# Designing a minibinder against the HamA C-terminal domain

The target is a bacterial anti-bacteriophage protein A/HamA C-terminal domain-containing protein.

Target sequence: MSKDEMMKHPAPLLKVRVSDFEAEPWLVAMCAGYENGEWREDQLIEHAMEWLPEFSLKYSEWSSLGASNAVKLVRKAAKALYNTEKFKNRGEFGELFLHMILRQVFGTIPAICKMHYKDSRNDTVKGFDCVHVVSKETKLELWIGEVKFYKEITSAIRDVVKELYEHIERDYLRDEFVAITNKIDNNWPHAEKLKLLLDENTSLDDIFDSVSIPILLTYDSDVINGHTKVTDDFEAEFESEVRDNWNKFKGKKLPECININLILLPLRSKEDIQKKLHEELQTWN

Starting binder sequence: MERFIVRFEDGEVFDFTIEEAIRFFIDYRGIDEDDLRDFLPSLDDRDVRLILRILIYFAFRYPSSQ

Backbone model:
């Protein structure tokens, strides 16, 4: 069942400003834009919150959301994310942004709810920050994402590349695929296809043909902070900054055995976004 | 009356007051009025509008409440 057959999405806030699918890794970079001379920080936060229930609840919960439980489920979603960030500081806000971007820009479908399983003490899917699929024609692609919600791009690149090499080890991947298979909701429409794809008897070479690792990196951007509206100068400076950071990422000698792709989200202030999101979630729970 | 806009990716747009959106969910989508009355009054108008937008997106993602 395709994404379009199941749901309507909020209108996107983030605009793709750089899109280069001929590059390897391919590159997508997005911008929230400006309103009344201000970068649309509050609008970005509200937009991310619009995706909160789908991010924080498992498929059986949000797909069966009805009138009598809607408020309860919204509060449950907010409480889950608030408590995780408060006690662990694991960067789950970055995971929310990754979820939103994959859903809205790339048309992915979430396969498991990572937030739900973090509460169970049986957190066996902990190598990747999201597990989504793309269903195209007769093929199912597995998208296993990584995110660094950082202020500094150099640190984000260093840390994500280190994690990539740790997470793509063949024995580690096999264990993660088994964990994913065990956590798939049996009522989810793509459950059987994904279980077959990840079956332990399927060759890893065949699995890797159907796997992509989208990487979301945020950073505080001098271009974002140096402008008050989207102009031709902004667009040129934005693309230049983004392509310089793509070159830094590529220069780290990425693993060649799996499809790895870069998503950049330059920010005005990671710290302000984190603080405002935390406060918003506190109010809702 | 202050109004708020719900915009969908396909271009569809809905324009509500807070009261119109609440009445929509009580009357047409069957949300428990007591749950709304317990939750919304502790929130400012911005948060109320945001929560109502979330509920509207869910209503249209799964248009029948099964």

All structures and binding outcomes here are computed predictions, and none has been checked by experiment.

## The third helix and the strand edge

The first trial changes the binder's Arg46 to Met and Leu55 to Trp, both in its third helix. Arg46 forms salt bridges with target Glu46 and Glu280, while Leu55 rests on target Ala70. The pair is predicted to leave the binder holding the target less tightly, so the starting design remains the parent sequence. No reliable complex emerges; lost charge pairing or an oversized indole could be responsible.

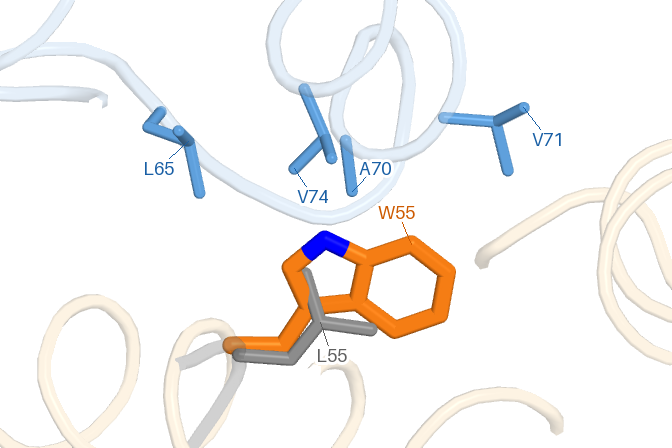
Leu55 to Trp near target Leu65, Ala70, Val71 and Val74, with the old side chain gray, the new one orange and target residues blue. Each close-up shows one of several predicted models, with close polar atoms joined by dashes; some don't hold up in repeat predictions, and the text doesn't count them.

Next come Glu9 to Phe, in the loop after the binder's first strand, and Tyr57 to Trp. Glu9 hydrogen-bonds to target His9 through both backbone and side chain, and Tyr57 lies against target Pro10 and Glu50. The result is a weaker predicted binder and is dropped. Phe9 keeps the backbone bond but cannot make the other. Trp57 trades target Glu50 for Lys8, His9 and Trp51, bonding to the Lys8 backbone. These gains apparently fail to cover the losses.

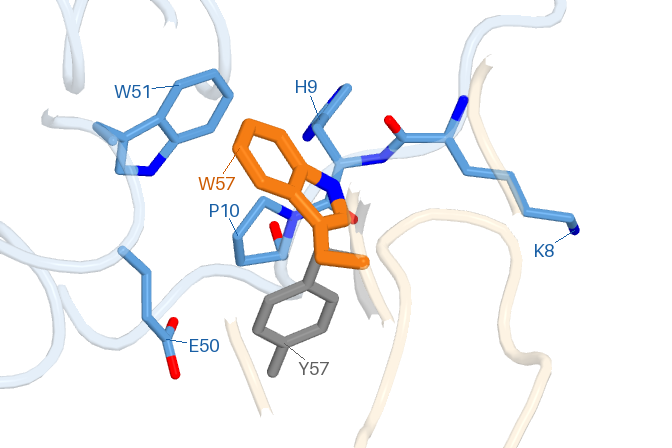
Tyr57 to Trp among target Lys8, His9, Pro10, Glu50 and Trp51.

Phe8 to Thr is then paired with Leu55 to Phe. Phe8, on the first strand, leans on target Lys8, and Leu55 meets target Ala70. These substitutions severely compromise predicted affinity and are discarded. The model cannot place the binder with confidence. Position 55 may lack room for a ring, though removing Phe8 could matter as much.

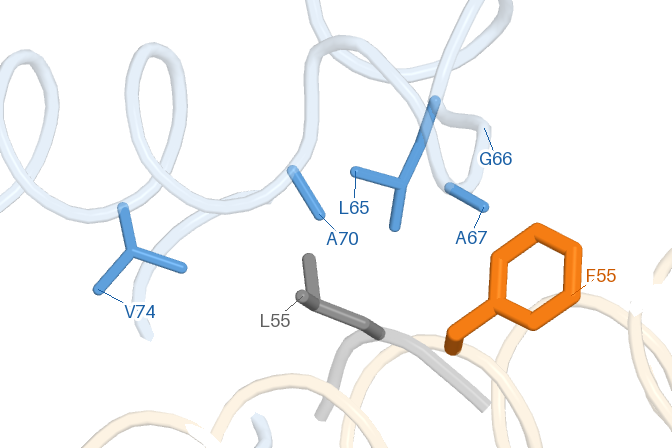
Leu55 to Phe beside target Leu65, Ala67, Ala70 and Val74.

## The loops and the central patch

In the binder's loops, Ile31 to Val accompanies Leu43 to Glu. The old side chains touch target Ala67 and Thr283, respectively. The pair is predicted to improve binding, and the variant becomes the parent sequence. Val31 only grazes target Ala67 and Val71, and Glu43 has no lasting partner. Elsewhere, binder Phe39 and Ile54 reach target Val74 and binder Leu55 reaches target Val71, although the salt bridge to target Glu280 goes. The benefit may come from better seating on this hydrophobic surface.

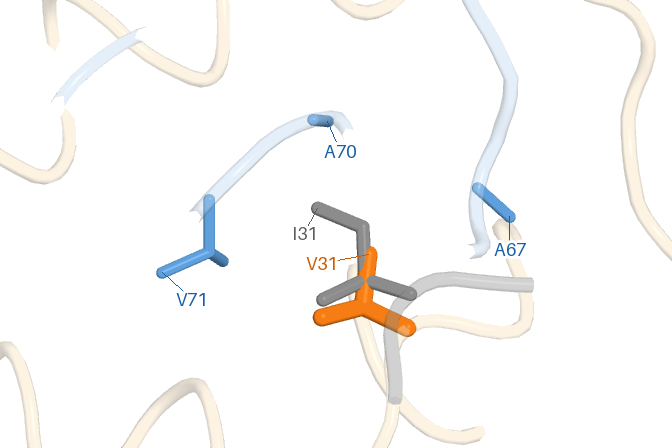
Ile31 to Val near target Ala67, Ala70 and Val71.

The fifth trial makes Ile54 to Arg and Phe60 to Gln. Ile54 nestles among target Glu50, Pro53, Val74 and Trp284, while Phe60 contacts target Lys8. Given these substitutions, the model expects greatly diminished binding, and the parent sequence stands. No convincing binding mode is found. Burying a long, charged side chain in a mostly nonpolar site is the likelier problem.

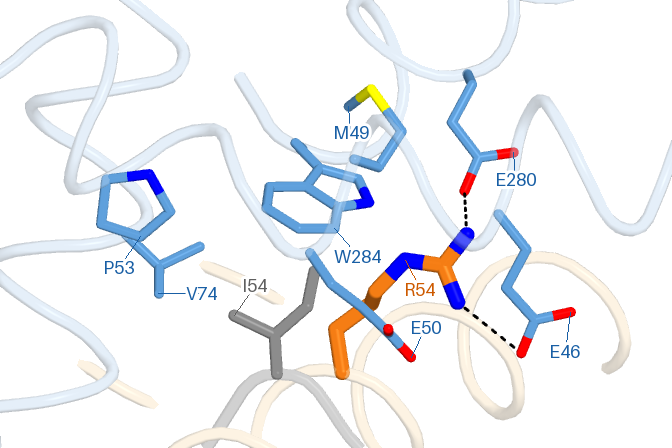
Ile54 to Arg amid target Met49, Glu50, Pro53, Val74 and Trp284.

Phe8 to Trp follows, with Tyr57 to Lys. Phe8 touches target Lys8, and Tyr57 covers target His9, Pro10 and Glu50. The binder is expected to grip less tightly, so neither substitution stays. Lys57 forms salt bridges with target Glu46 and Glu50, but Trp8 makes no stable contact and the binder shifts. Binder Arg7 and Glu9 lose their backbone bonds to target Ala11 and His9, a cost the new charge pairs seemingly cannot repay.

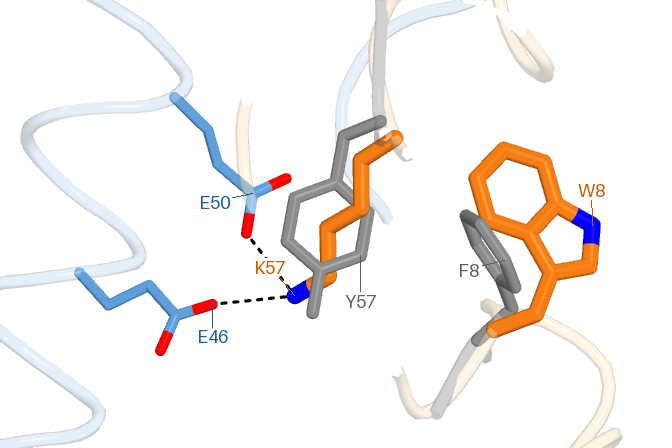
Tyr57 to Lys and Phe8 to Trp, with target Glu46 and Glu50 and the old binder overlaid on the new pose.

The next trial combines Asp10 to Asn with Ile54 to Val. Asp10 makes a salt bridge from its loop to target Lys8, and Ile54 fills the site around target Pro53, Val74 and Trp284. They leave a stronger predicted binder, which becomes the parent sequence. Asn10 merely brushes target Lys8, so that bridge looks dispensable. Val54 keeps every partner of isoleucine and may fit more comfortably, but neither substitution can be credited alone.

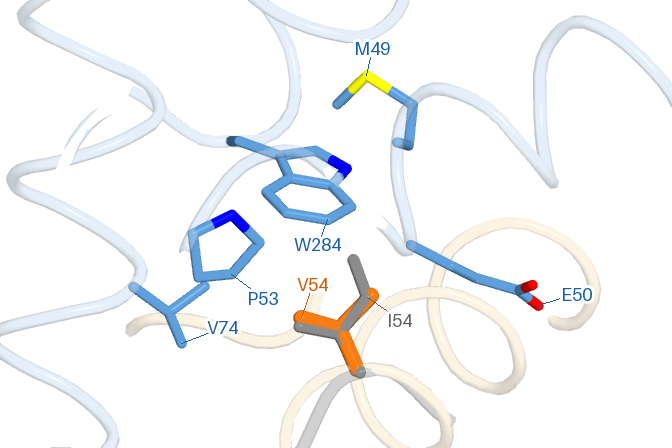
Ile54 to Val surrounded by target Met49, Glu50, Pro53, Val74 and Trp284.

## The periphery

Phe25 to Leu, in the binder's first helix, comes with Ser65 to Met in its tail. Neither old residue consistently touches the target. The substitutions greatly boost predicted affinity, and both enter the parent sequence. The new side chains also stay clear of the target, so their contacts do not explain the gain. An indirect adjustment is plausible: binder Asp35 now meets target Val71 and binder Tyr62 meets target Gly66, while binder Glu12 loses its salt bridge to target Lys8.

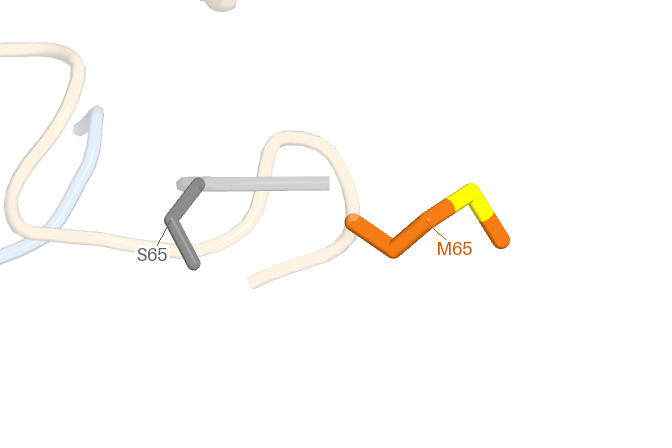
Ser65 to Met, with the old binder overlaid on the new pose and no target residue near enough to draw.

## The acidic patch and its neighbors

Arg53 to Asn is tried with Val54 to Ile. Arg53 forms salt bridges with target Glu46 and Glu50, and Val54 occupies the adjacent hydrophobic site. The change is predicted to impair binding badly, and the parent sequence is retained. Asn53 scarcely reaches target Glu50, while Ile54 keeps valine's partners and adds target Met49. Since earlier parent sequences carried isoleucine here, the missing positive charge is the stronger suspect.

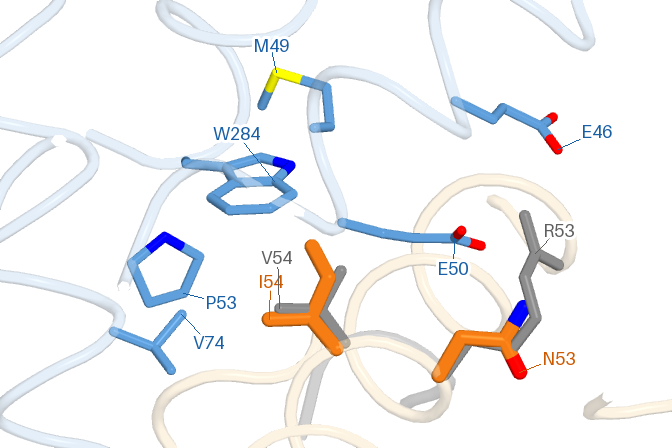
Val54 to Ile and Arg53 to Asn, with target Glu46, Met49, Glu50, Pro53, Val74 and Trp284.

The tenth trial joins Arg53 to Met with Leu55 to Phe. Arg53 pairs with the same target glutamates, and Leu55 now sits against target Val71 and Val74. The model expects sharply diminished binding, and the pair is rejected. The binder finds no dependable placement. Methionine offers length without charge, and an aromatic ring at 55 again accompanies a loss, so both may contribute.

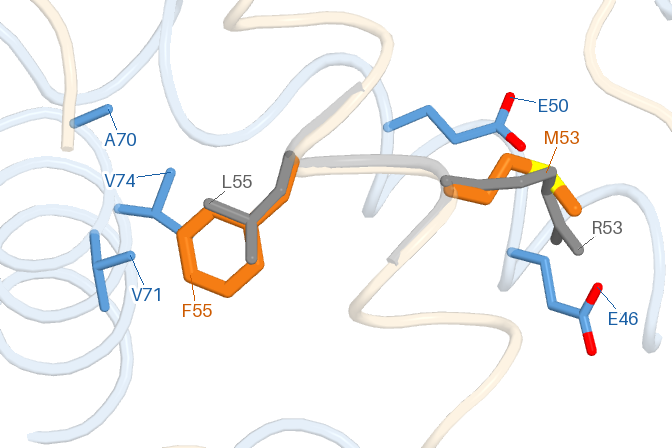
Leu55 to Phe and Arg53 to Met, overlaid on the earlier pose, with target Glu46, Glu50, Ala70, Val71 and Val74.

Phe8 to Tyr and Phe60 to Leu come next. Phe8 contacts target Met7 and Lys8, while Phe60 only skims that lysine. Modelled binding is looser, and the parent sequence is unchanged. Tyr8 keeps target Lys8 but not Met7, Leu60 remains marginal, and binder Tyr62 leaves target Gly66 and Ala67. These small changes offer no clear cause.

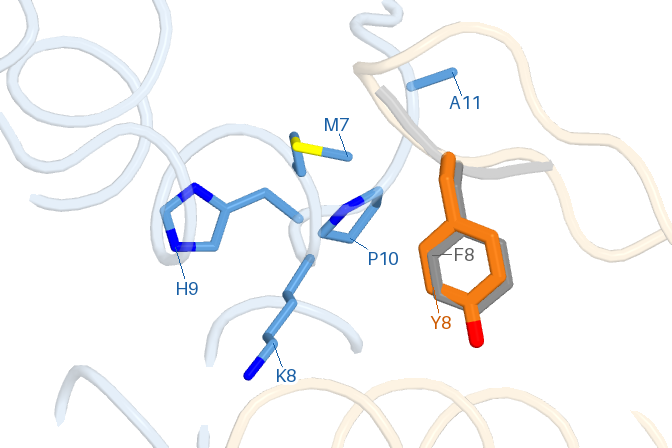
Phe8 to Tyr alongside target Met7, Lys8, His9, Pro10 and Ala11.

Arg46 to Leu is then combined with Ile51 to Val. Arg46 by now only brushes target Glu46 and Glu280, and Ile51 rests on target Trp284. The outcome is a much weaker predicted binder, which is set aside. Leu46 has no regular partner, Val51 still meets the tryptophan, and binder Asp47 loses target Thr283. The contacts hardly account for so large a drop, though arginine may usefully offset nearby negative charge.

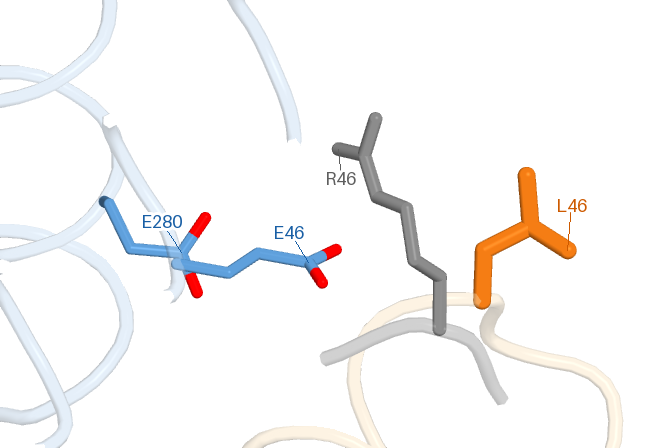
Arg46 to Leu near target Glu46 and Glu280.

Another trial pairs Arg7 to Gln with Arg53 to Met. Arg7 makes a backbone hydrogen bond with target Ala11, and Arg53 bridges target Glu46 and Glu50. These substitutions heavily compromise predicted affinity and are not kept. No trustworthy complex forms. Glutamine could in principle make the same backbone bond, which again points toward Arg53.

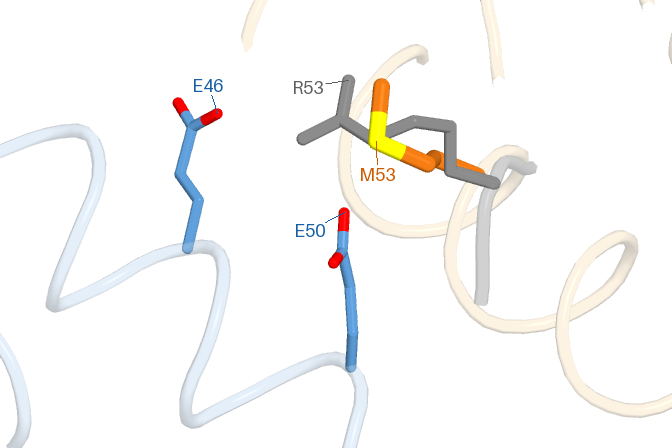
Arg53 to Met, overlaid on the earlier pose, with target Glu46 and Glu50.

## The hydrophobic face

Phe39 to Tyr, in the binder's second helix, arrives with Ile51 to Phe. Phe39 spans target Val71, Val74, Arg75 and Trp284, and Ile51 shares that tryptophan. The combination is expected to impair binding, so the parent sequence stays. Tyr39 gives up target Val74 and Trp284, both of which Phe51 contacts, and binder Asp38 loses a salt bridge to target Arg75. The rings may be competing for space.

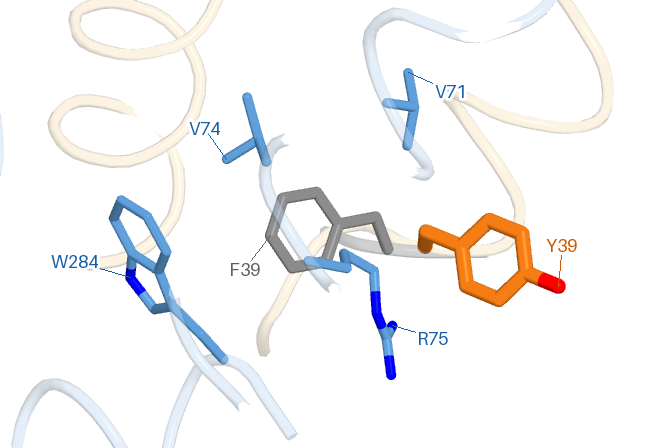
Phe39 to Tyr beside target Val71, Val74, Arg75 and Trp284.

Phe58 to Val is made on its own. Phe58 reaches from the third helix to target Pro53, Leu57, Trp62, Leu65, Ala70, Leu73 and Val74. The model expects improved binding, and Val58 joins the parent sequence. Valine retains only target Pro53, Trp62, Leu65 and Val74, while binder Asp35 comes against target Lys72. The gain belongs to this substitution and suggests that the ring was crowded, however extensive its contacts.

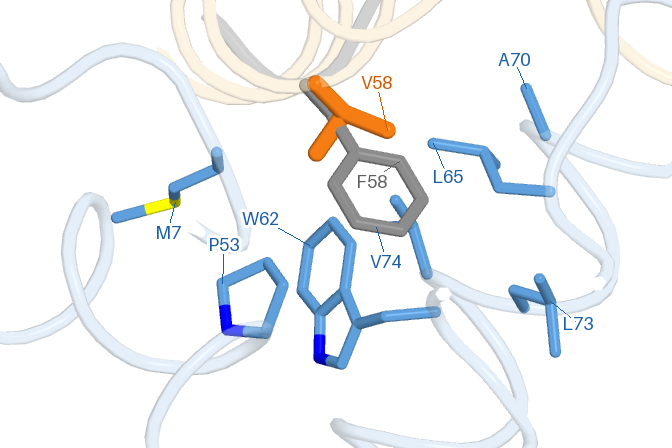
Phe58 to Val among target Pro53, Trp62, Leu65, Ala70, Leu73 and Val74.

Pro41 to Ser, in a binder loop, is coupled with Ile51 to Leu. Pro41 touches target Thr283, and Ile51 target Trp284. The binder is predicted to hold on less tightly, and both substitutions are dropped. Ser41 loses its contact, Leu51 keeps the tryptophan, and binder Asp35 no longer rests against target Lys72. A floppier loop or a poorer side-chain shape could explain this.

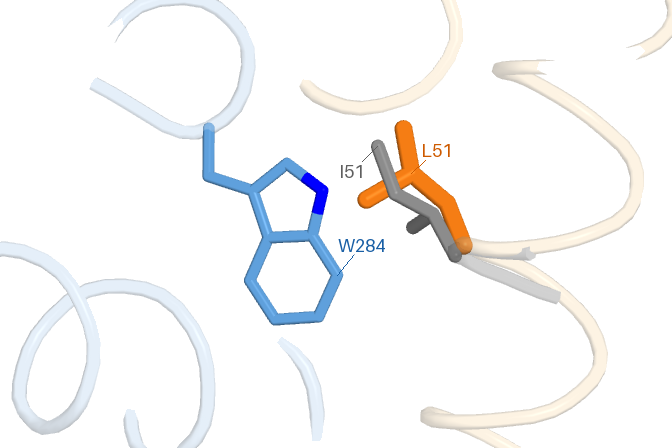
Ile51 to Leu against target Trp284.

Arg29 to Leu is tried alongside Ala59 to Val. Arg29, in the first helix, just grazes target Ala67, and Ala59 has no persistent target contact. The predicted binder is about equally good, and the parent sequence is kept. Leu29 remains peripheral and Val59 reaches target Ala67, but the salt bridge between binder Asp35 and target Lys72 disappears. Gains and losses may simply cancel.

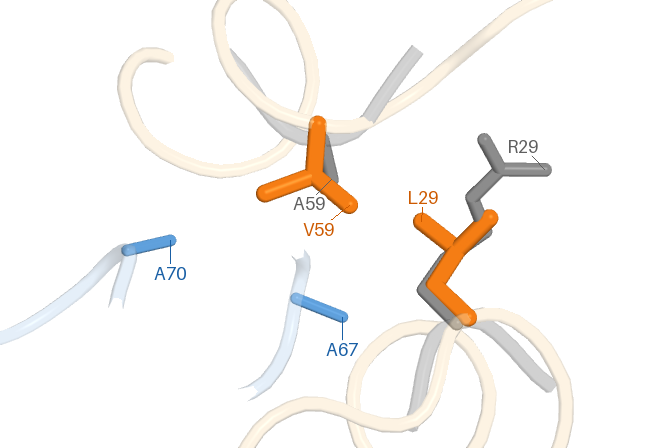
Ala59 to Val and Arg29 to Leu near target Ala67 and Ala70.

## What the target wants

The best design carries Asp10 to Asn, Phe25 to Leu, Ile31 to Val, Leu43 to Glu, Ile54 to Val, Phe58 to Val and Ser65 to Met. It has a confidently modelled interface and is predicted to bind far better than the start.

Final binder sequence: MERFIVRFENGEVFDFTIEEAIRFLIDYRGVDEDDLRDFLPSEDDRDVRLILRVLIYVAFRYPSMQ

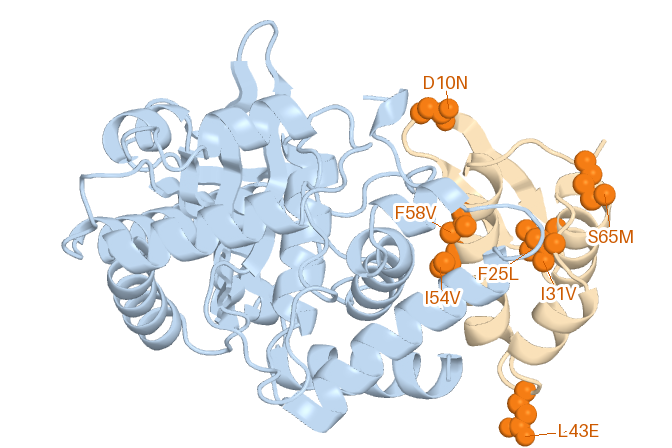
The final complex, with the target pale blue, the binder pale orange and side chains that differ from the start as orange spheres.

The predictions favor compact aliphatic side chains on the binder's third helix. Ile51, Val54, Leu55 and Val58, helped by Leu50 and by Phe39 on the second helix, cover the target surface formed by Pro53, Trp62, Leu65, Val71, Val74 and Trp284. Beside it, target Glu46 and Glu50 call for positive charge, chiefly from binder Arg53 and probably also Arg46. At the edge, the favored arrangement has binder Arg7 and Glu9 backbone-bonded to target Ala11 and His9, with binder Phe8 and Tyr57 against target Lys8.

The modelled results argue against aromatic bulk at binder positions 51, 55 and 58, charge at 54, neutral residues at 46 and 53, and new contacts that cost the backbone pairing. Only position 58 is changed in isolation, so the other preferences are inferred from paired substitutions.